Designing a minibinder against a Bacteroidota phosphatase

A phenylalanine, side by side with another on a helix, marks our site on a protein tyrosine phosphatase from Bacteroidota. Around it lie charged side chains and a loop near the chain's end. Every structure and outcome here is a model's prediction, unverified by experiment.

The target: MKKILVLCTGNACRSQMAEAYLRFFTQGKAEVYSAGINPHAVHPLAISVMREDNIDISNAYSKSVAEFSGENFDYLITVCAHAEEKKPADISAELFYHYDIPDPEEAVEMKVEEPFSVFSNTRELIKREMLRFIGKHVELTITSEASEM

The starting minibinder, 70 residues long: MTLAEVSNKYIRYLGGDEGKEIVAIIKMIIKDVKDFEEFKEDVKMLVKNFSEKLEEYLEDFYEAYKKSKQ

Predicted complex (target, then binder):
Amino acid sequence: MKKILVLCTGNACRSQMAEAYLRFFTQGKAEVYSAGINPHAVHPLAISVMREDNIDISNAYSKSVAEFSGENFDYLITVCAHAEEKKPADISAELFYHYDIPDPEEAVEMKVEEPFSVFSNTRELIKREMLRFIGKHVELTITSEASEM
Amino acid sequence: MTLAEVSNKYIRYLGGDEGKEIVAIIKMIIKDVKDFEEFKEDVKMLVKNFSEKLEEYLEDFYEAYKKSKQ
Repeated sequence: MKKILVLCTGNACRSQMAEAYLRFFTQGKAEVYSAGINPHAVHPLAISVMREDNIDISNAYSKSVAEFSGENFDYLITVCAHAEEKKPADISAELFYHYDIPDPEEAVEMKVEEPFSVFSNTRELIKREMLRFIGKHVELTITSEASEM
Repeated sequence: MTLAEVSNKYIRYLGGDEGKEIVAIIKMIIKDVKDFEEFKEDVKMLVKNFSEKLEEYLEDFYEAYKKSKQ
């Protein structure tokens, strides 16, 4: 069973969305976690946009990457430049991947764009990238034919 | 057929958890595809042993989904 850690700065938006999509698309056949360099509360709009795609993350919580100190992963995925720069040396992964996803909280703070749309666009980007990640890098045994008997 | 009917038909065909897993993935993917070829290719990325039978069901899923959005 593959073990995946998704890392961002806050563990409040992007990594929570990525964790949820990876967990969904793997259908429980991978262990998926997320963490933050400097965690803060899961953003209500992240919960709202995920609910629009029928994924409930209302019970998700932000956690420090330090909680995974000394653990080994098959894949470490960073979803922002800050997390890629600051990822801890004491978390081991067989392979490393980076996706530079725009920060939806920063865009909303600038009050230039409609907040729900910003978070929805971020969600769509993460959904697509996580689907592609699994298709390219995670060999799952999900079959299209009845086992026979 | 409605999307629910197509989904239930395929779940019964595969039996058990495998059918539910595949249908759940299909329903998540179909929301964001622009045409049938993209839909098929996205499902092929995640499903080992992609079969002609599954392709036939994807055609039914896609048509049922389009009707539900009209």

Each step changes several binder residues and is compared with the parent sequence, the best design so far.

Q: Is the variant with isoleucine 25 to lysine, methionine 28 to phenylalanine and lysine 53 to glutamate predicted to gain or lose affinity?

A: It loses a great deal, and no reliable complex emerges. Binder Met28 nestles among the target's Phe24, Phe25, Asp53, Ile55 and Lys127. A rigid ring may fit poorly there, or Lys25 may be unwelcome beside the target's Gln27.

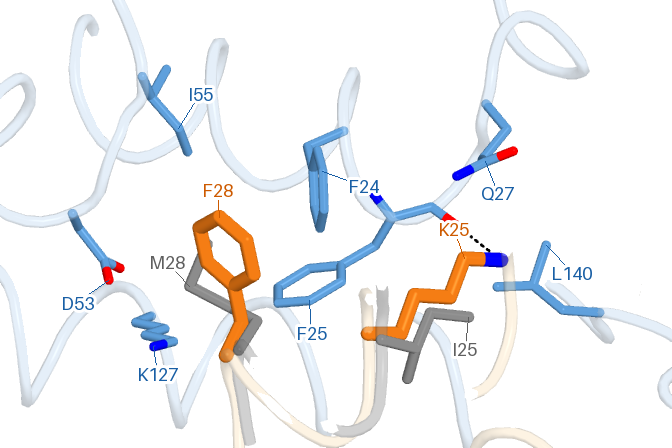
Methionine 28 to phenylalanine and isoleucine 25 to lysine near target Phe24, Phe25 and Gln27, with old side chains gray, new ones orange and target residues blue. The close-ups each come from a single predicted structure, whose polar contacts are dashed; a bond that most other predictions lack is treated as absent in the text.

Q: What's the predicted verdict on tyrosine 10 to asparagine, alanine 24 to aspartate, glutamate 38 to alanine and leucine 54 to methionine?

A: Unfavorable: weaker binding. Ala38 cannot keep the salt bridge to target Arg128, and charged Asp24 only grazes the target's Phe24, where alanine sat snugly. Either could be costly.

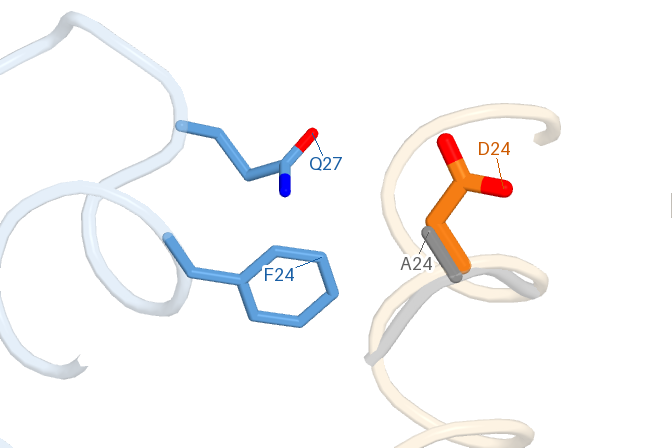
Alanine 24 to aspartate beside target Phe24 and Gln27.

Q: With isoleucine 11 to leucine, lysine 53 to glutamate and tyrosine 57 to phenylalanine, is predicted binding increased, decreased or unchanged?

A: Essentially unchanged, so the parent sequence stays. None of the three holds the target steadily, before or after. Binder Glu53 therefore looks an unlikely culprit in the first step.

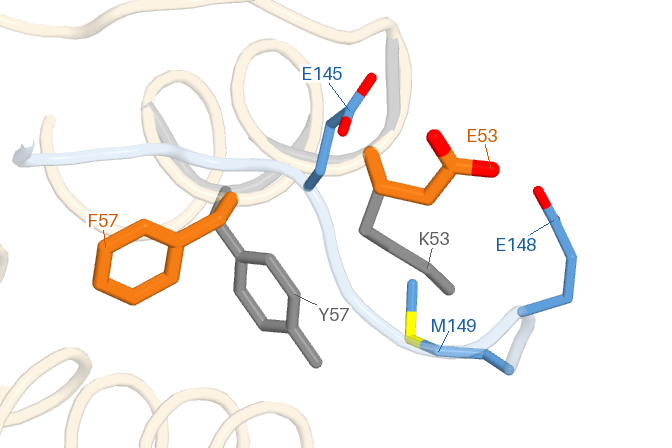
Lysine 53 to glutamate and tyrosine 57 to phenylalanine, with target Glu145, Glu148 and Met149.

Q: Do methionine 28 to proline, leucine 46 to alanine and lysine 48 to arginine strengthen predicted binding?

A: No, it gets far weaker, with no dependable pose. Proline tends to break helices, and alanine probably cannot replace leucine against the target's Phe25, Leu131 and Ile134.

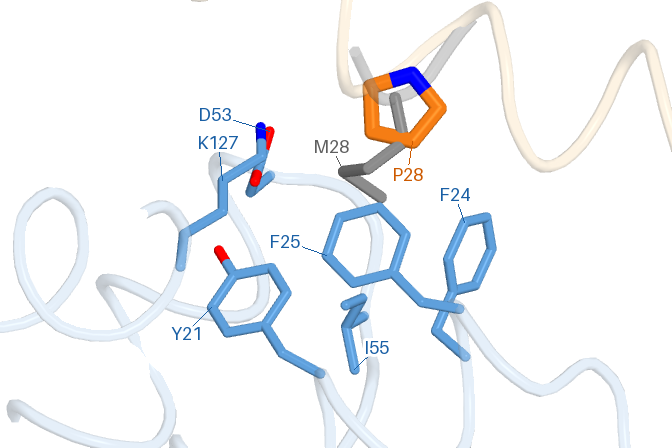
Methionine 28 to proline, laid onto the parent's pose near target Phe24, Phe25 and Lys127.

Q: Is affinity expected to rise or fall with glutamate 21 to leucine, serine 51 to tyrosine and lysine 53 to tyrosine?

A: It falls steeply, and the model cannot place the binder with confidence. Leucine cannot make Glu21's salt bridge to target Lys29, and tyrosine may be too bulky where binder Ser51 hydrogen-bonds to target Glu145.

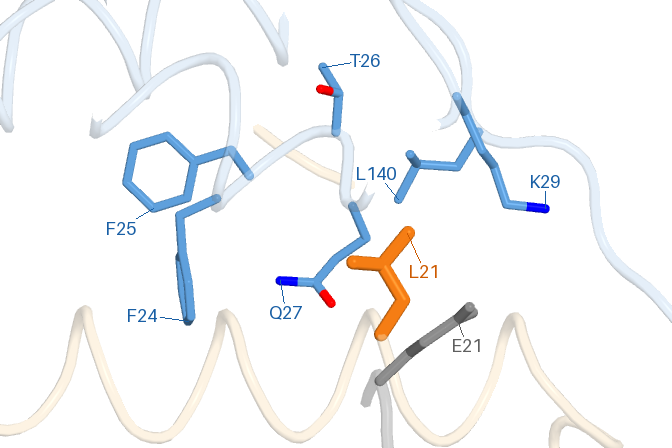
Glutamate 21 to leucine near target Gln27 and Lys29.

Q: What's the computed verdict on glutamate 18 to glutamine, isoleucine 25 to glutamine and leucine 46 to valine?

A: Favorable: stronger binding, and this becomes the parent sequence. Gln18 gains a hydrogen bond to the backbone of target Thr143. Where Ile25 met only target Gln27, Gln25 also lies against both phenylalanines and bonds to Phe24's backbone. Val46 keeps target Phe25 but lets go of Leu131 and Ile134. The new amide bonds plausibly outweigh that loss.

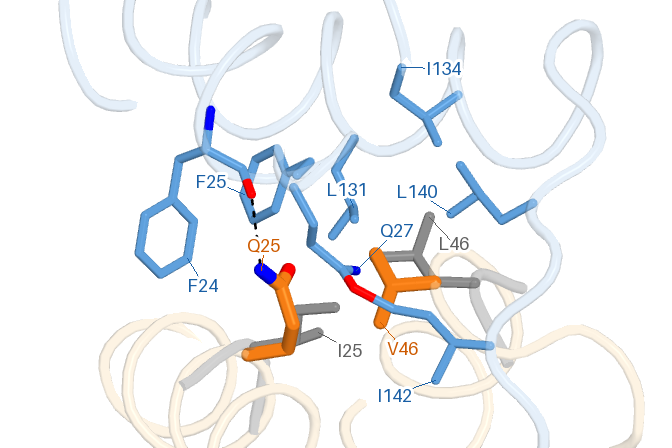
Leucine 46 to valine and isoleucine 25 to glutamine around target Phe24, Phe25 and Leu131.

Q: How would you classify predicted binding after glutamine 18 to serine, aspartate 42 to tryptophan, phenylalanine 50 to glycine and serine 51 to threonine?

A: Sharply decreased, leaving no trustworthy complex. Tryptophan cannot make Asp42's salt bridge to target Arg128. The other changes may disturb the binder's hold on the target loop from Thr143 to Glu145.

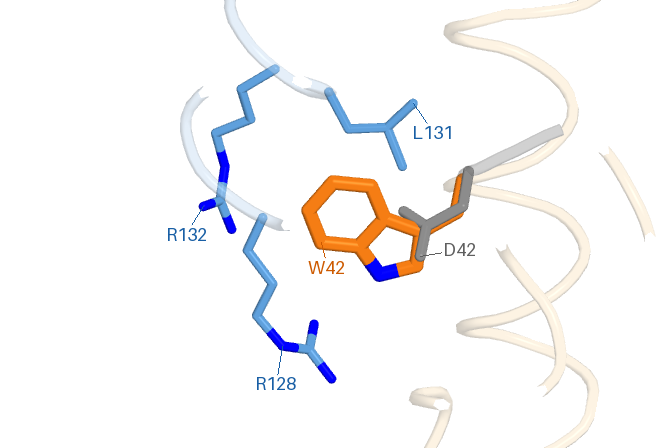
Aspartate 42 to tryptophan beside target Arg128, Leu131 and Arg132.

Q: Do isoleucine 22 to histidine, lysine 48 to tyrosine and lysine 53 to tyrosine strengthen modelled binding?

A: No, it gets much weaker. His22 loses isoleucine's contact with target Ile142. Tyr48 rests against target Lys29, abandoning a salt bridge to Glu139 and backbone pairing with Ile142. The grip on this loop seems to matter.

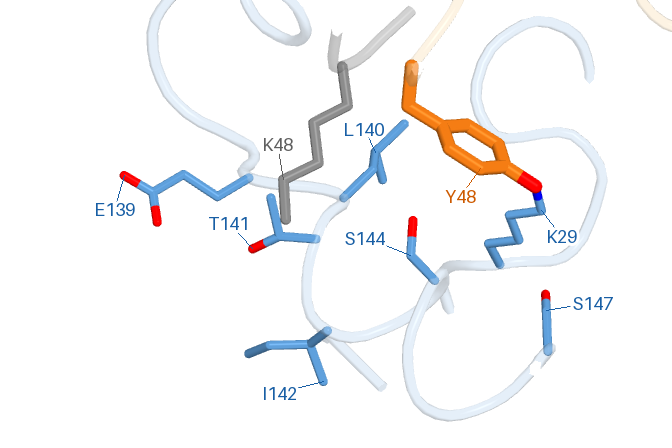
Lysine 48 to tyrosine, with target Lys29, Glu139 and Ile142.

Q: Is affinity predicted to be gained or lost with glutamine 18 to leucine, alanine 24 to leucine, aspartate 42 to tyrosine and leucine 54 to tyrosine?

A: Much is lost, and the pose becomes uncertain. The side chains that bonded to target Thr143 and Arg128 are both gone, and the added bulk may crowd the interface.

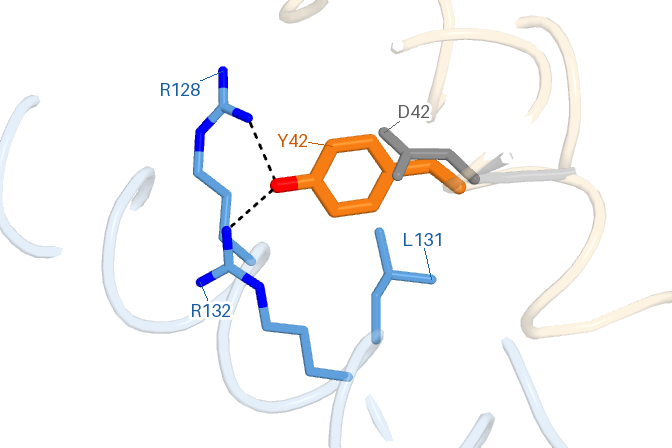
Aspartate 42 to tyrosine near target Arg128 and Leu131.

Q: What's the modelled verdict on leucine 14 to phenylalanine, alanine 24 to serine, methionine 28 to isoleucine and lysine 48 to phenylalanine?

A: Very unfavorable, with no convincing complex. Phe48 cannot pair with target Glu139, and Phe14 adds bulk beside target Glu145. Isoleucine keeps position 28 hydrophobic, and its share of the loss is unknown.

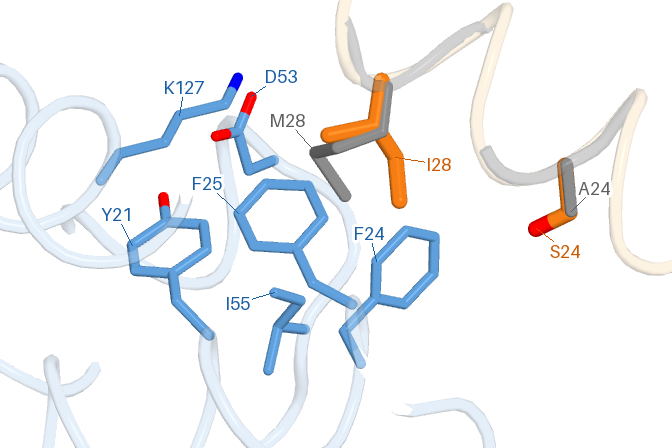
Methionine 28 to isoleucine and alanine 24 to serine, laid onto the parent's pose by target Phe24 and Phe25.

Q: After tyrosine 10 to methionine, isoleucine 29 to leucine, glutamate 38 to arginine and aspartate 42 to asparagine, is expected binding increased, decreased or unchanged?

A: Greatly decreased, and the binder finds no settled position. Both acids facing target Arg128 disappear, and one becomes a positive charge that likely repels it. Tyr10's hydroxyl, a partner for the backbone of target Ser144, goes too.

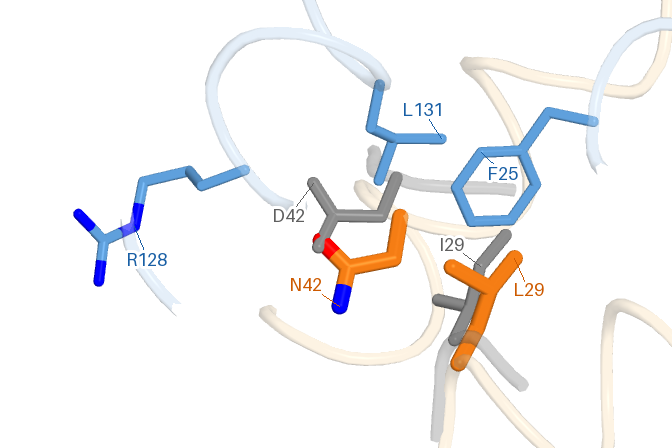
Isoleucine 29 to leucine and aspartate 42 to asparagine, with target Phe25, Arg128 and Leu131.

Q: Are tyrosine 13 to glutamine, methionine 28 to alanine and lysine 31 to glutamine predicted to strengthen binding?

A: No, it weakens drastically, without a credible pose. Alanine probably leaves a gap beside the target's phenylalanines, Gln31 cannot form a salt bridge to target Asp53, and no ring remains against target Ala146.

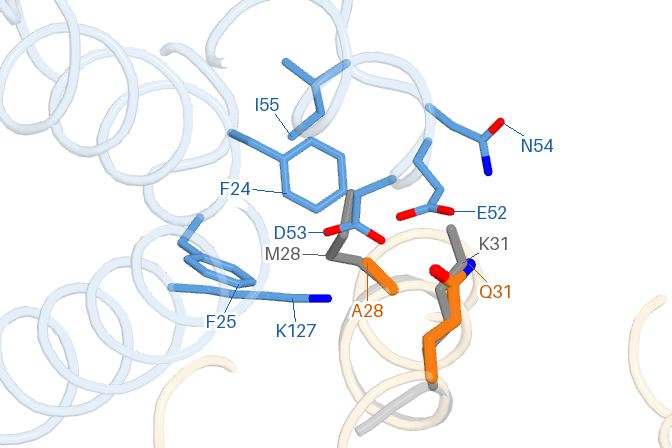
Methionine 28 to alanine and lysine 31 to glutamine near target Phe24, Phe25 and Asp53.

Q: Does predicted affinity rise or fall with glutamate 21 to alanine, lysine 48 to glutamate and glutamate 52 to alanine?

A: It falls a long way. Ala21 loses target Ile142 and only brushes Gln27. Glu48 keeps the backbone pairing with target Ile142 but loses the salt bridge to Glu139, which it may now repel.

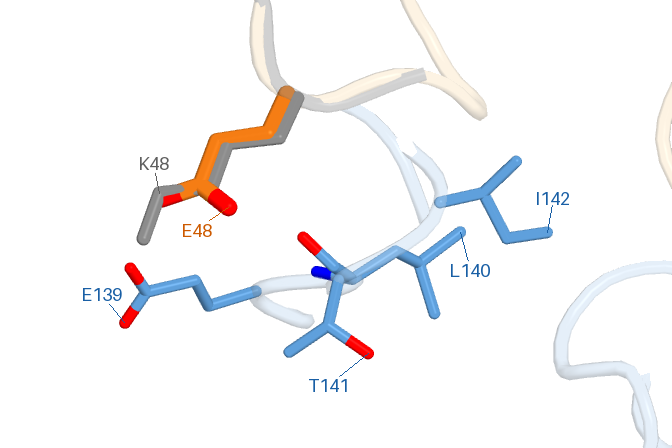
Lysine 48 to glutamate beside target Glu139 and Ile142.

Q: What's the predicted verdict on tyrosine 10 to isoleucine, leucine 14 to tyrosine and aspartate 42 to proline?

A: Strongly unfavorable, and the docking is unreliable. Proline removes an acid from target Arg128 and may kink the binder's third helix. Ile10 has no hydroxyl to offer target Ser144.

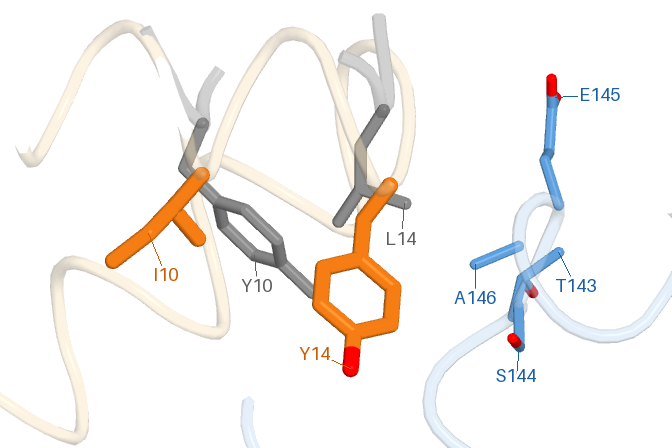
Leucine 14 to tyrosine and tyrosine 10 to isoleucine along target Ser144 and Glu145.

Q: How would you classify computed binding with tyrosine 13 to histidine, isoleucine 22 to alanine, glutamine 25 to histidine and methionine 28 to tyrosine?

A: Heavily decreased, with no clear binding arrangement. Two rings now face the target's phenylalanines, perhaps crowding them, while Ala22 offers target Ile142 little to lean on.

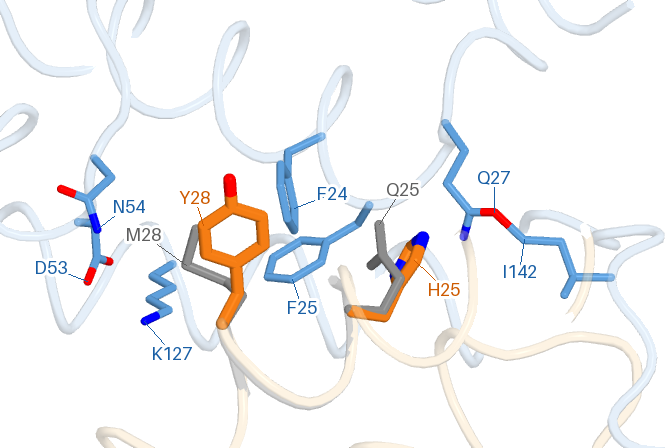
Methionine 28 to tyrosine and glutamine 25 to histidine, laid onto the parent's pose near target Phe24 and Phe25.

Q: Do glutamine 18 to glutamate, valine 46 to leucine and lysine 53 to glutamate strengthen predicted binding?

A: No, it gets weaker. Leu46 regains target Leu131, but Glu18 loses the bond to target Thr143, fittingly, as a carboxylate cannot donate a hydrogen bond. Since Glu53 looked harmless earlier, Gln18, Val46 or both appear worth keeping.

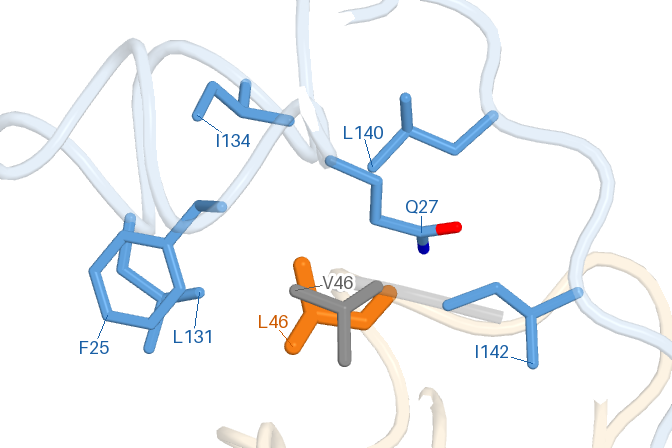
Valine 46 to leucine near target Phe25 and Leu131.

Q: Is the variant with glutamate 21 to asparagine, lysine 31 to tyrosine and leucine 54 to threonine expected to gain or lose affinity?

A: It loses affinity. Tyr31 trades the salt bridge to target Asp53 for contact with Glu52, and Asn21 falls short of target Ile142. Thr54 gains a hydrogen bond to target Ser144, but binder Ser51 loses its own.

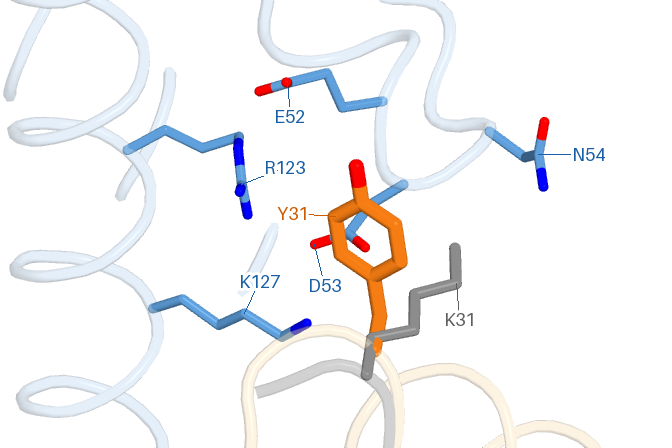
Lysine 31 to tyrosine beside target Glu52 and Asp53.

Q: What's the computed verdict on methionine 28 to valine, aspartate 32 to serine and aspartate 60 to glutamate?

A: Favorable: stronger binding, giving a new parent sequence. Asp32 paired with target Lys127 but sat near the like charges of Asp53 and Glu124. Neutral Ser32 hydrogen-bonds to both Glu124 and Lys127, probably relieving repulsion. Val28 keeps methionine's target partners except Ile55, and Glu60 stays clear of the target.

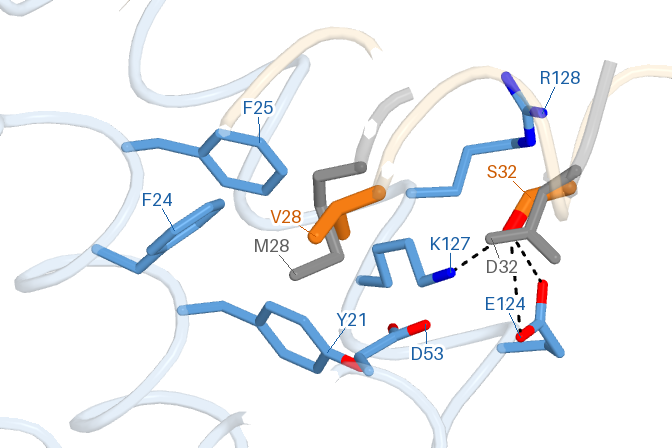
Methionine 28 to valine and aspartate 32 to serine, with target Phe25, Asp53, Glu124 and Lys127.

Q: With glycine 16 to glutamate, glutamate 21 to isoleucine, isoleucine 22 to leucine and methionine 45 to asparagine, is predicted binding increased, decreased or unchanged?

A: Increased, and the changes carry forward. Ile21 keeps target Gln27 and adds hydrophobic contact with Ile142, which Leu22 still touches. Asn45 meets target Leu131 and Gly135 just as methionine did. Glu16 has no lasting target partner but may steady its helix. The contacts don't settle which change helps most.

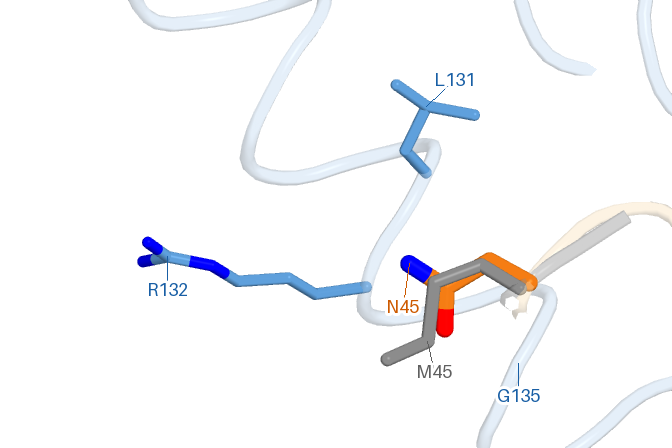
Methionine 45 to asparagine near target Leu131, Arg132 and Gly135.

That variant is the best overall, with a confidently modelled interface and far better predicted binding than the start.

The final sequence: MTLAEVSNKYIRYLGEDQGKILVAQIKVIIKSVKDFEEFKEDVKNVVKNFSEKLEEYLEEFYEAYKKSKQ

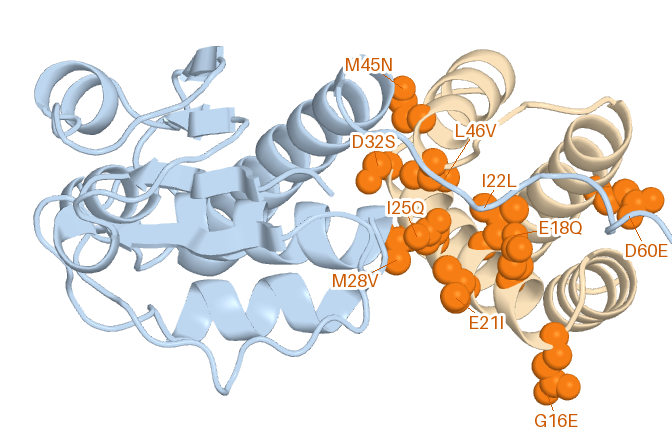
The final complex, target pale blue and binder pale orange, with side chains that differ from the start as orange spheres.

So what does this target want? Because the changes come in groups, each preference is an inference. Around the target's Phe24 and Phe25, the predictions favor modest hydrophobic side chains, Val28, Ile29 and Val46, with Gln25 bonding to the backbone. For the target's charges, they favor acids at binder positions 38 and 42 facing Arg128, Lys31 facing Asp53, and a neutral serine at 32 between Glu124 and Lys127.

Along the target's loop, they favor aliphatic residues at binder positions 21 and 22 against Ile142, Lys48 pairing backbone to backbone with it, and hydrogen bonds from Gln18, Tyr10 and Ser51 to Thr143 and Ser144. They disfavor variants with rings, proline or alanine at position 28, variants that replace Asp42 or Lys48, and those that reverse the charge facing target Arg128.